# Tuning a nanobody against ribosomal protein L24

The surface this nanobody covered was built mostly from β-strands, with exposed tryptophans and valines set among asparagines, serines and arginines. It belongs to 50S ribosomal protein L24 from Bertelyvirus, and the sequence here may be just one domain. Every structure and binding effect below was computed, not measured in a laboratory.

Target: MSPTEVKKKIKVGSRVRIRKGTPVFAEGHGDKPVRTVARPSWVNVNTLTPRGKVGWIGSGNKQYLVAIGAIEDMEDFS

Starting nanobody: QVQLVESGGGLVQPGGSLRLSCAASGSSISGSNVGWYRQAPGKQRELVAHISSSGSTLYADSVKGRFTISRDNAKNTVYLQMNSLKPEDTAVYYCNEYRIYGDDDTGYDPTTSNSWGQGTQVTVSS

The two are predicted to dock like this:
């Protein structure tokens, strides 16, 4: 999907695929990435920020963020 | 396949309490992360509370101190205790479960559980 289509359709509860190589940020850790996505990965969106970040909750209830432009695909919201 | 059914919603006065249940069937949720979400008319769905497979909890700021999420893996059920209810808590409440596989904090492999219930209506009105 194009970035424009993702921005129009994405919402809290969407399941989205993050492309390989995406820098991942953690809430509260500033602007330095905590890791890079090693392979295309699906996450369940729990946060959308006004600045175009997409967030999910990982293990240990840590919140992670990527730029919305890193989303390469979405499942339909049911 | 996990199927989820929410229950416990209803009409309640401000200051009242409700306990929502998210009952799972088809598979155990003991390894799943479970979240409660809500959606009011004309608004985006928002996270309310989240409980990890290990029992760690996280709450939206708007509900901290008033809502408590818990799990009973023996009953295959997750609960949301809602106290001190306000009119702005009025919404359809949904539960969601999913699993994280692999050694990074993504669900990159193979995954798949990502189950949602049908929702239960909570109405708080004076």
């Amino acid at each position: 999907m194009s970035p424009t289509e993702v921005k129009k359709k994405i919402k809290v509860g969407s399941r989205v695929r993050i492309r390989k190589g995406t820098p991942v940020f953690a809430e509260g850790h500033g602007d330095k990435p905590v890791r890079t996505v090693a392979r295309p990965s699906w996450v369940n969106v729990n946060t959308l920020t006004p600045r175009g970040k997409v967030g999910w909750i990982g293990s240990g209830n840590k919140q992670y963020l990527v730029a919305i432009g890193a989303i390469e695909d979405m499942e339909d919201f049911s | 396949q996990v199927q989820l059914v929410e229950s416990g919603g209803g009409l309640v006065q401000p200051g009242g309490s409700l306990r929502l249940s998210c009952a799972a069937s088809g598979s155990s949720i003991s390894g799943s992360n479970v979240g409660w979400y809500r959606q009011a008319p004309g608004k985006q769905r928002e996270l309310v509370a989240h409980i990890s497979s290990s029992g760690s909890t996280l709450y939206a700021d708007s509900v901290k101190g008033r809502f408590t999420i818990s799990r009973d893996n023996a009953k295959n059920t997750v609960y949301l205790q809602m106290n001190s209810l306000k009119p702005e808590d009025t919404a359809v409440y949904y539960c969601n479960e999913y699993r994280i596989y692999g050694d990074d904090d993504t669900g990159y492999d193979p995954t798949t559980s990502n189950s949602w219930g049908q929702g239960t209506q909570v109405t708080v009105s004076s």

Numbering runs sequentially along each chain, without an antibody scheme. At the start, the binder's CDR3 reached target Arg15, Arg35, Ser41, Asn44 and Trp56, its CDR2 lay against target Ile57, Asn61 and Gln63, and its framework touched target Val12, Gly13, Asn46 and Phe77. Each step mutated the best design so far, called the parent.

## Step 1: Tyr101Asp

In this binder, Tyr101Asp was predicted to boost binding, and the variant became the parent. Neither side chain at this CDR3 position touched the target steadily, so the effect was probably indirect. The pose shifted: binder Tyr108 gained contacts with target Val24 and the Ala38 backbone, and binder Tyr37 hydrogen-bonded to target Asn46. Binder Asp105 lost its salt bridge to target Arg35.

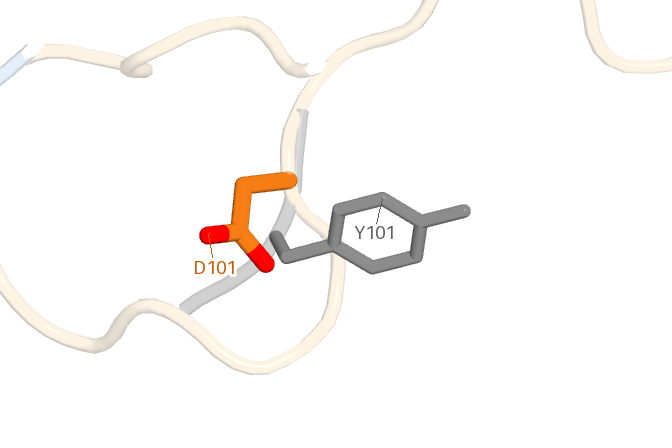
Tyr101Asp, with the old side chain gray and the new one orange; target residues, blue in these close-ups, are too distant to appear here. In every panel, a dashed line is a polar contact in that particular model; the text follows the consensus of the predictions, so the two can differ.

## Step 2: Tyr108Ile

For Tyr108Ile, the computed binding call was much weaker than the parent, with no reliable pose. In CDR3, Tyr108 had packed against target Val24, Val37, Ser41, Trp56 and Tyr64, and hydrogen-bonded to Ala38, Ser41 and Trp56. Isoleucine lacks both ring and hydroxyl, and presumably could not fill that role in this arrangement of the loop.

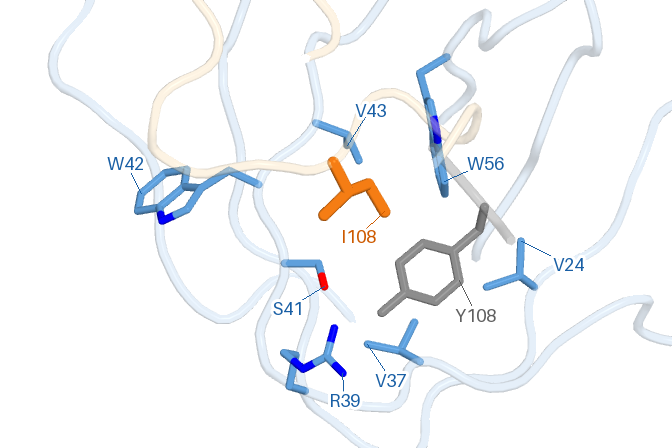
Tyr108Ile, overlaid on the parent's pose near target Val24, Val37, Ser41 and Trp56.

## Step 3: Gly107Phe

For the Gly107Phe variant, predicted affinity fell. The glycine's backbone had hydrogen-bonded to target Tyr64, whereas the new ring lay against target Arg35, Val37, Ser41, Val43 and Trp56. That largely nonpolar patch suits phenylalanine, but the pose moved and binder Tyr108 lost target Val24 and Val37. The two rings may have competed for one site.

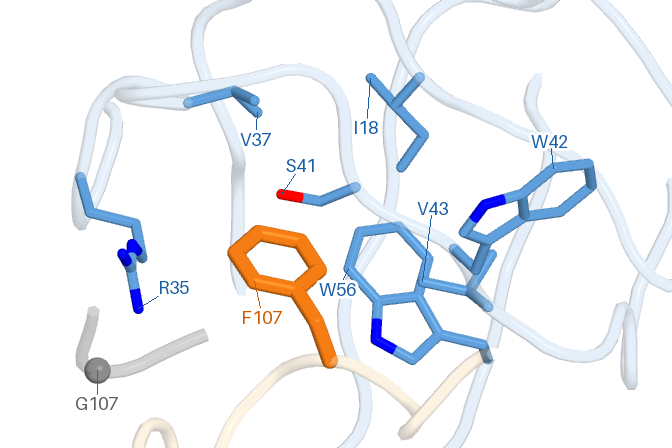
Gly107Phe in the new pose, beside target Arg35, Val37, Val43 and Trp56.

## Step 4: Asp109Tyr and Thr111Leu

With Asp109Tyr and Thr111Leu, the complex was expected to form less readily. In CDR3, Asp109 had hydrogen-bonded to target Ser59 and Tyr64, and Thr111 to target Arg15, Trp42 and Asn44. In the shifted pose, the tyrosine only grazed Trp42 and the leucine rested on Arg15. Added bulk apparently did not repay the lost polar network.

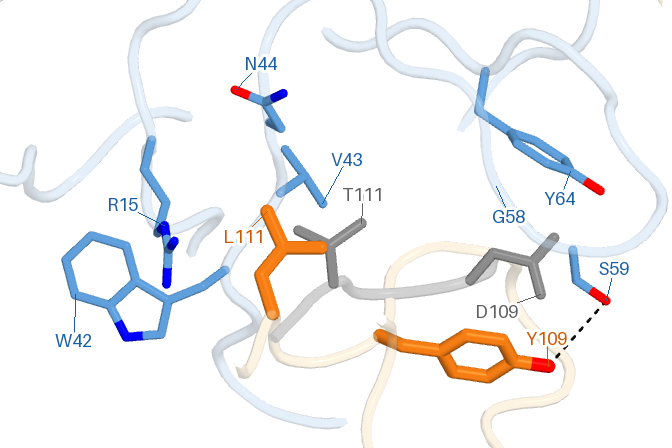
Asp109Tyr and Thr111Leu near target Arg15, Trp42, Asn44, Ser59 and Tyr64.

## Step 5: Pro110Ala and Thr111Asn

Together, Pro110Ala and Thr111Asn were predicted to reduce binding sharply, and the variant could not be placed with confidence. Pro110 had packed on target Ser41, next to Thr111's hydrogen bonds. Losing proline's rigidity or threonine's short, branched shape could each have unsettled this stretch of CDR3.

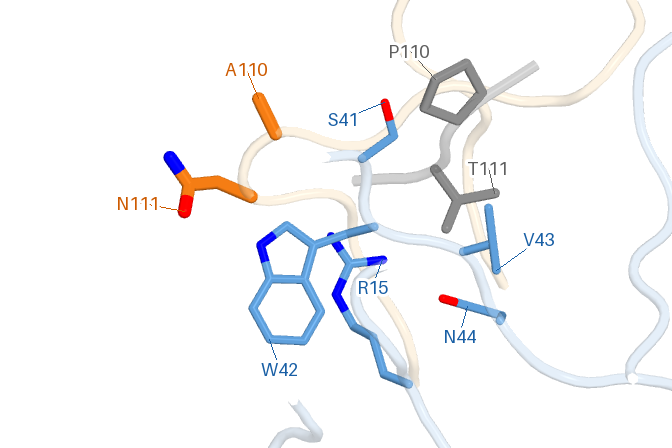
Pro110Ala and Thr111Asn, overlaid on the parent's pose near target Arg15, Ser41 and Asn44.

## Step 6: Ser52Asp

The modelled call for Ser52Asp was about unchanged, so the parent stayed. This CDR2 serine had only brushed target Asn61, and aspartate brushed Gly60 and Asn61 without finding a charged partner. Elsewhere, binder Tyr37 lost its hydrogen bond to target Asn46.

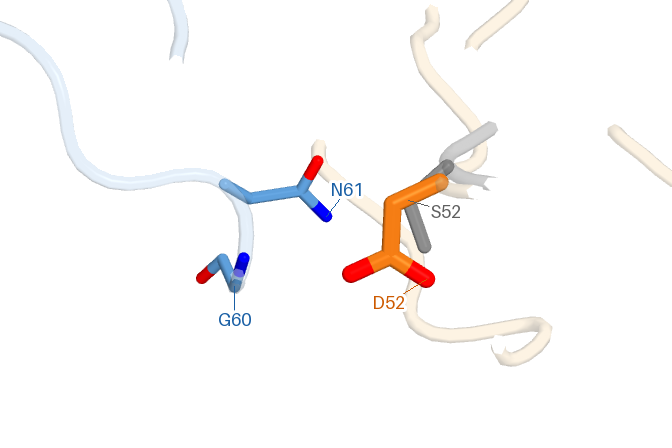
Ser52Asp beside target Gly60 and Asn61.

## Step 7: Asp105Glu, Gly107Phe and Ser113Ala

For the variant with Asp105Glu, Gly107Phe and Ser113Ala, predicted affinity rose, making it the new parent. Phe107 took the same patch around target Val37, Val43 and Trp56 as in step 3. Position 105 traded a salt bridge with target Arg39 for packing and a backbone hydrogen bond with target Ser59. Position 113 gave up a backbone bond to target Asn44 and merely skimmed Arg15.

In the shifted pose, binder Asp101 paired with target Arg39, binder Asp104 paired with target Arg35, and binder Tyr108 lay along target Trp42, Val43 and Asn44. Since Gly107Phe alone had hurt, one or both companion mutations probably helped the loop accommodate it.

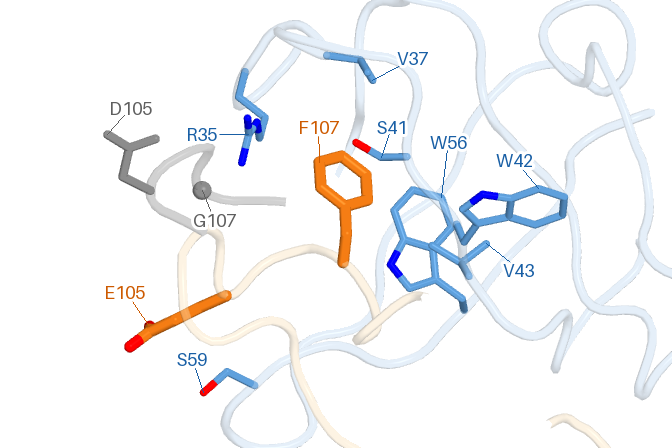
Gly107Phe and Asp105Glu in the new pose, with target Arg35, Val37, Trp56 and Ser59.

## Step 8: Tyr98Leu and Tyr108Phe

Given Tyr98Leu and Tyr108Phe, the complex was expected to form far less readily, and no convincing pose emerged. Both CDR3 tyrosines had hydrogen-bonded to the backbone of target Ile57. Neither replacement carries a hydroxyl, which may explain the loss, though their shares cannot be separated.

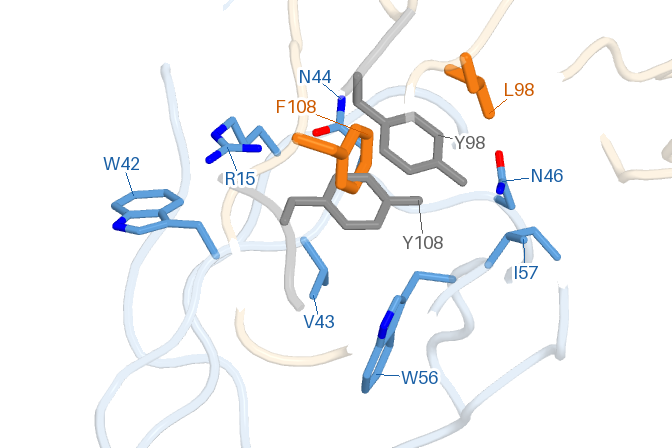
Tyr98Leu and Tyr108Phe near target Trp42, Asn44, Trp56 and Ile57.

## Step 9: Ser115Thr

In this binder, Ser115Thr was predicted to reduce binding. The serine, at the end of CDR3, had barely reached target Ser78, and threonine made no lasting contact. Framework Leu47 came away from target Asn46, but the contacts offered little further explanation.

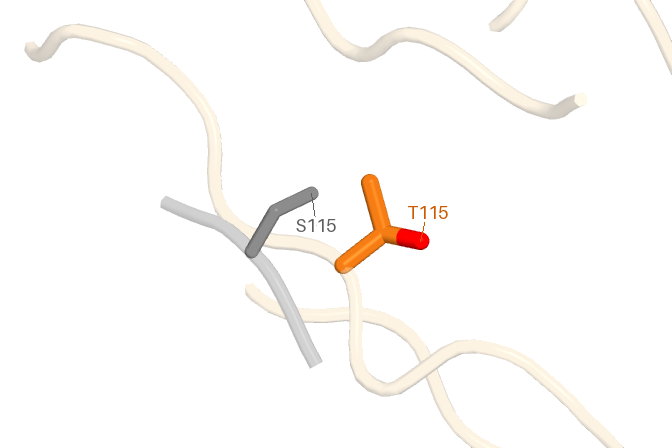
Ser115Thr in the new pose, with no target residue close enough to draw.

## Step 10: Phe107Ile, Asp109Leu and Asn114Phe

For Phe107Ile, Asp109Leu and Asn114Phe, the computed call was far weaker, without a trustworthy pose. Isoleucine removed the flat ring from the patch around target Trp56. The other two CDR3 mutations put greasy side chains where polar ones had grazed or packed on target Arg15. Any of these could have been costly.

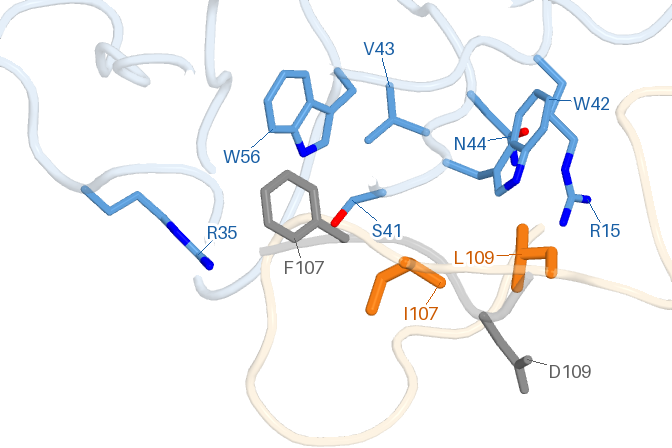
Phe107Ile and Asp109Leu near target Arg15, Arg35, Val43 and Trp56.

## Step 11: Asp104Gly, Phe107Met and Tyr108His

With Asp104Gly, Phe107Met and Tyr108His, predicted affinity fell steeply and the pose became uncertain. Glycine could not keep the salt bridge to target Arg35. Flexible methionine and polar histidine replaced the two rings covering target Val43 and Trp56, so charge pairing and packing were probably both compromised.

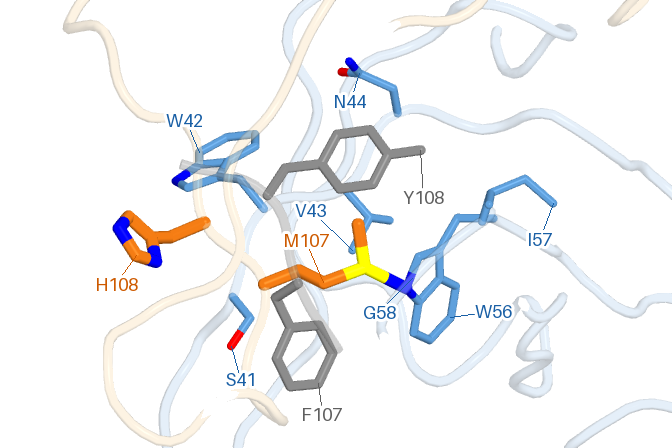
Phe107Met and Tyr108His near target Trp42, Val43, Trp56 and Ile57.

## Step 12: Ser52Leu

After Ser52Leu, the complex was expected to form much less readily, with no dependable pose. The serine's slight contact with target Asn61 did not explain so large an effect. Aspartate had been tolerated on an earlier parent, hinting that this CDR2 position favored small polar residues.

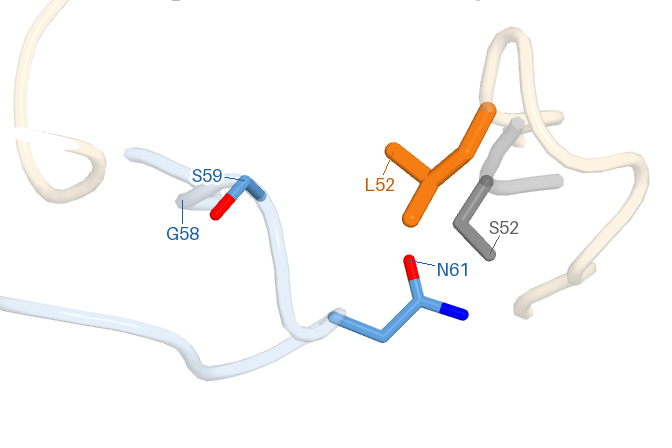
Ser52Leu near target Gly58, Ser59 and Asn61.

## Step 13: Leu58Thr, Tyr108His and Asn114Glu

Combining Leu58Thr, Tyr108His and Asn114Glu was predicted to reduce binding greatly, leaving the placement unresolved. Threonine shortened the CDR2 side chain that had packed on target Asn61 and Gln63, and histidine again replaced the tyrosine along target Trp42 and Val43. Glutamate might have paired with target Arg15, but no rescue was evident.

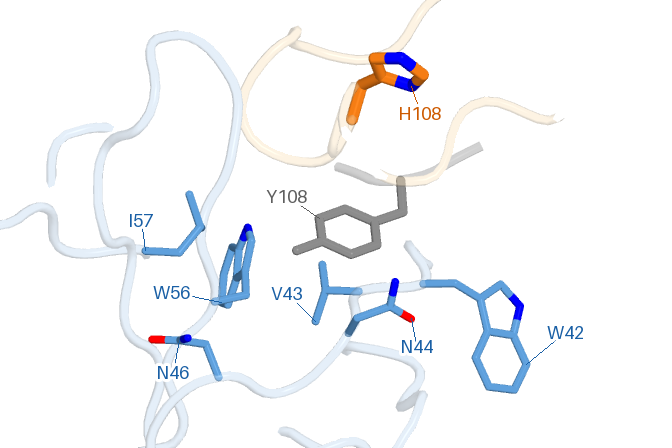
Tyr108His near target Trp42, Val43, Asn44 and Trp56.

## Step 14: Tyr108Ile and Ser115Thr

For Tyr108Ile with Ser115Thr, the computed call was greatly improved, and this variant became the parent. Ile108 kept the backbone hydrogen bond to target Trp42 and packed on Arg15, Trp42 and Val43, giving up tyrosine's contacts with Asn44, Trp56 and Ile57. Binder Pro110 gained packing on target Trp42, while binder Thr57 lost a backbone bond to target Asn61. Thr115 had no steady contact.

Ser115Thr alone had weakened the prediction for this same parent, pointing to isoleucine as the helpful change, at least alongside Thr115. Unlike in step 2, Phe107 now covered the Val37 and Trp56 patch on the target. That plausibly freed position 108 for a β-branched residue suited to pairing with a strand.

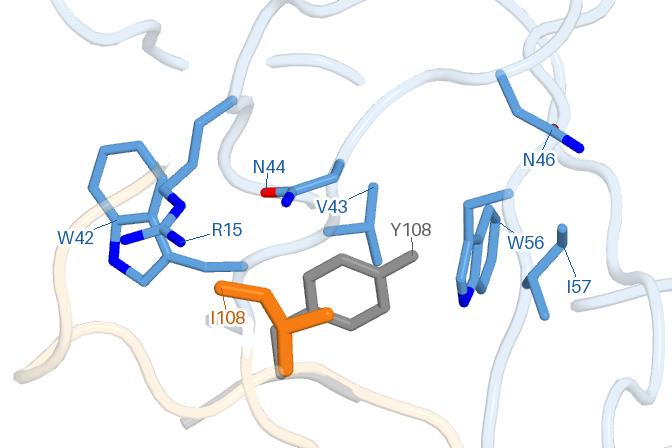
Tyr108Ile beside target Arg15, Trp42 and Val43.

## Step 15: Phe107Gly

For the Phe107Gly variant, predicted affinity dropped sharply. All the ring's packing gave way to a backbone hydrogen bond with target Arg35. The pose shifted and binder Ile108 moved onto target Ser41 and Trp56, apparently a poor substitute. As in step 2, glycine at 107 with isoleucine at 108 left no ring for the patch.

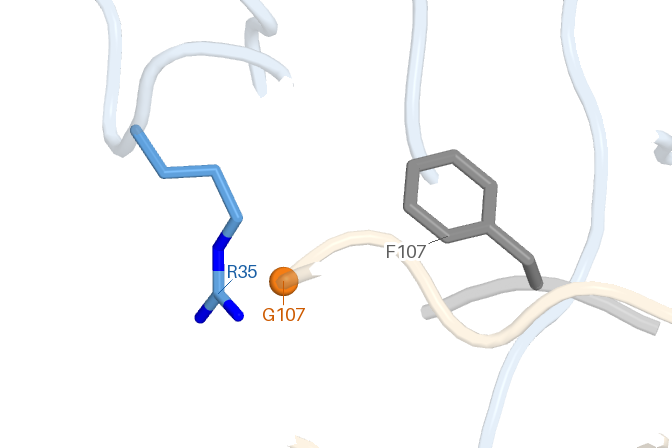
Phe107Gly in the new pose, beside target Arg35.

## Step 16: Leu58Tyr, Thr106Tyr and Phe107Thr

With Leu58Tyr, Thr106Tyr and Phe107Thr, the complex was expected to form far less readily. Thr107 only grazed target Ser41 and Trp42. Tyr106 packed on target Arg35, Val43 and Trp56 but lacked threonine's hydrogen bonds to Arg35 and Trp56. In CDR2, Tyr58 hydrogen-bonded to target Glu27, while binder His50 and Ser56 lost their bonds to target Asn61. A ring one position earlier evidently did not offset these losses.

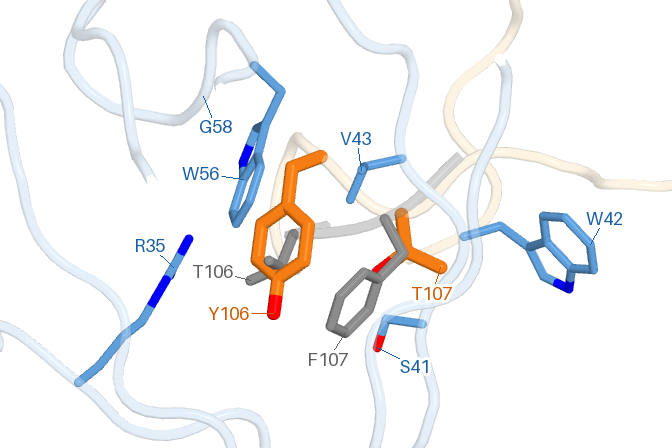
Thr106Tyr and Phe107Thr in the new pose, near target Arg35, Ser41, Val43 and Trp56.

## Step 17: Tyr98Asp, Phe107Met and Asp109Tyr

In this binder, Tyr98Asp, Phe107Met and Asp109Tyr were predicted to cut binding severely, and no credible pose was found. The set removed the rings resting on target Asn44 and Trp56, and added one where aspartate had scarcely touched target Arg15. The lost packing was a likely cause, though no mutation was isolated.

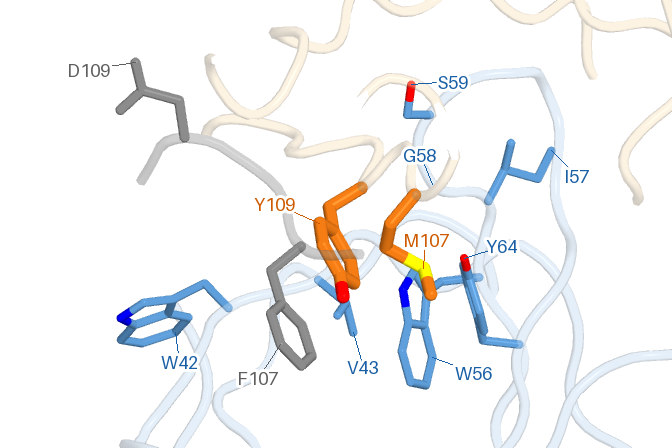
Phe107Met and Asp109Tyr, overlaid on the parent's pose near target Trp42, Val43 and Trp56.

## Step 18: Ser56Gln, Leu58Val and Tyr98His

The modelled call for Ser56Gln, Leu58Val and Tyr98His was much weaker, again without a settled pose. Ser56 had bonded to target Asn61 through its backbone, so a longer side chain offered no obvious benefit. Valine and histidine may have fallen short of target Gln63 and Asn44, where leucine and tyrosine had packed.

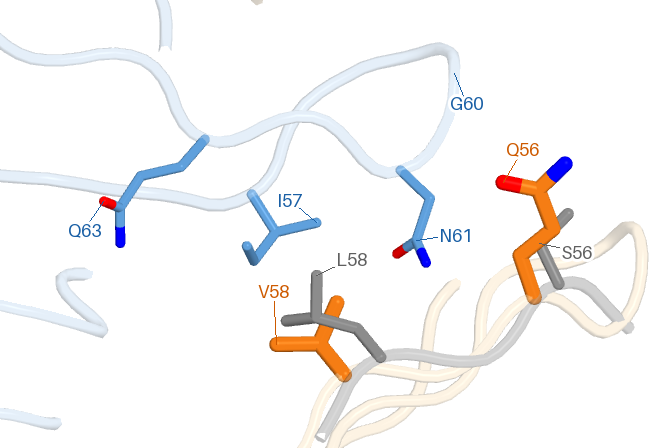
Ser56Gln and Leu58Val near target Ile57, Asn61 and Gln63.

## Step 19: Ser52Phe, Leu58Lys and Asp103Tyr

For the variant with Ser52Phe, Leu58Lys and Asp103Tyr, predicted affinity fell a long way. Phe52 packed on target Gly58 and Asn61, and Lys58 left target Asn61 and Gln63 to pack on Ile57 and form a salt bridge with Glu27. CDR3 position 103 barely met target Arg39 before or after. Binder Ile100 lost target Gly58 and Ser59, so the new CDR2 contacts may have displaced more useful ones.

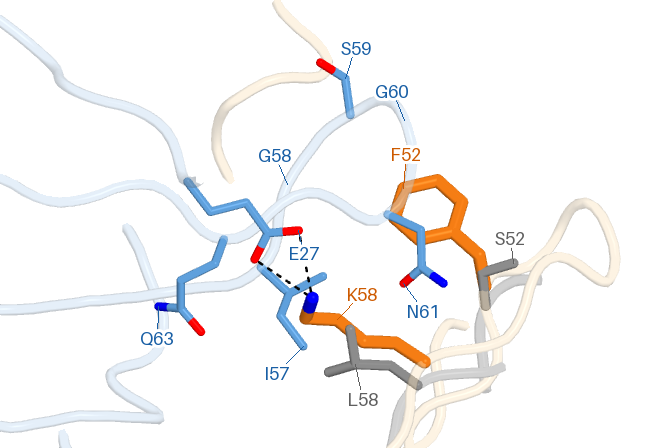
Ser52Phe and Leu58Lys near target Glu27, Ile57, Gly58 and Asn61.

## What this target wants

The best design came from step 14, with a confidently modelled interface and far better predicted binding than the start. It carried Tyr101Asp, Asp105Glu, Gly107Phe, Tyr108Ile, Ser113Ala and Ser115Thr.

Final nanobody: QVQLVESGGGLVQPGGSLRLSCAASGSSISGSNVGWYRQAPGKQRELVAHISSSGSTLYADSVKGRFTISRDNAKNTVYLQMNSLKPEDTAVYYCNEYRIDGDDETFIDPTTANTWGQGTQVTVSS

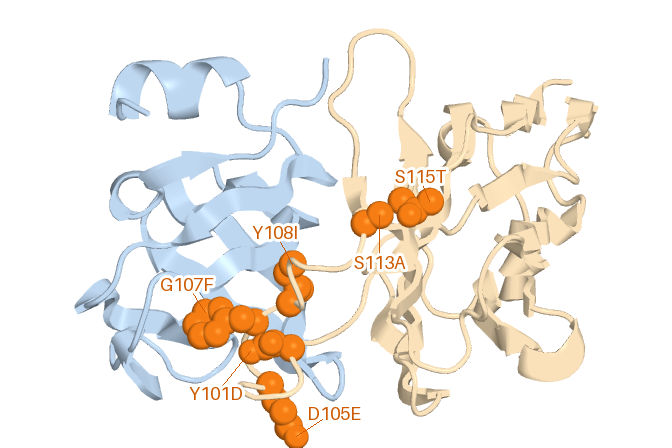
The final complex, with the target pale blue, the binder pale orange and the mutated side chains as orange spheres.

Above all, the predictions favored a CDR3 ring on the patch formed by target Val37, Ser41, Val43 and Trp56. Phe107 supplied it in a suitably adjusted loop, with branched Ile108 pairing along target Trp42 and Pro110 packing beside it. Around that core, the best model used acidic Asp101 and Asp104 against target Arg39 and Arg35, and polar Thr106 and Asn114 to bond with target Arg35 and Asn44.

The favored designs also kept binder Tyr98 at target Asn44, and His50, Ser56 and Leu58 around target Asn61, although changes at 56, 58 and 98 were only tried in combinations. The predictions argued against large hydrophobic residues at binder position 52, against stripping the aromatic ring from the Trp56 patch, and against judging positions 107 and 108 separately.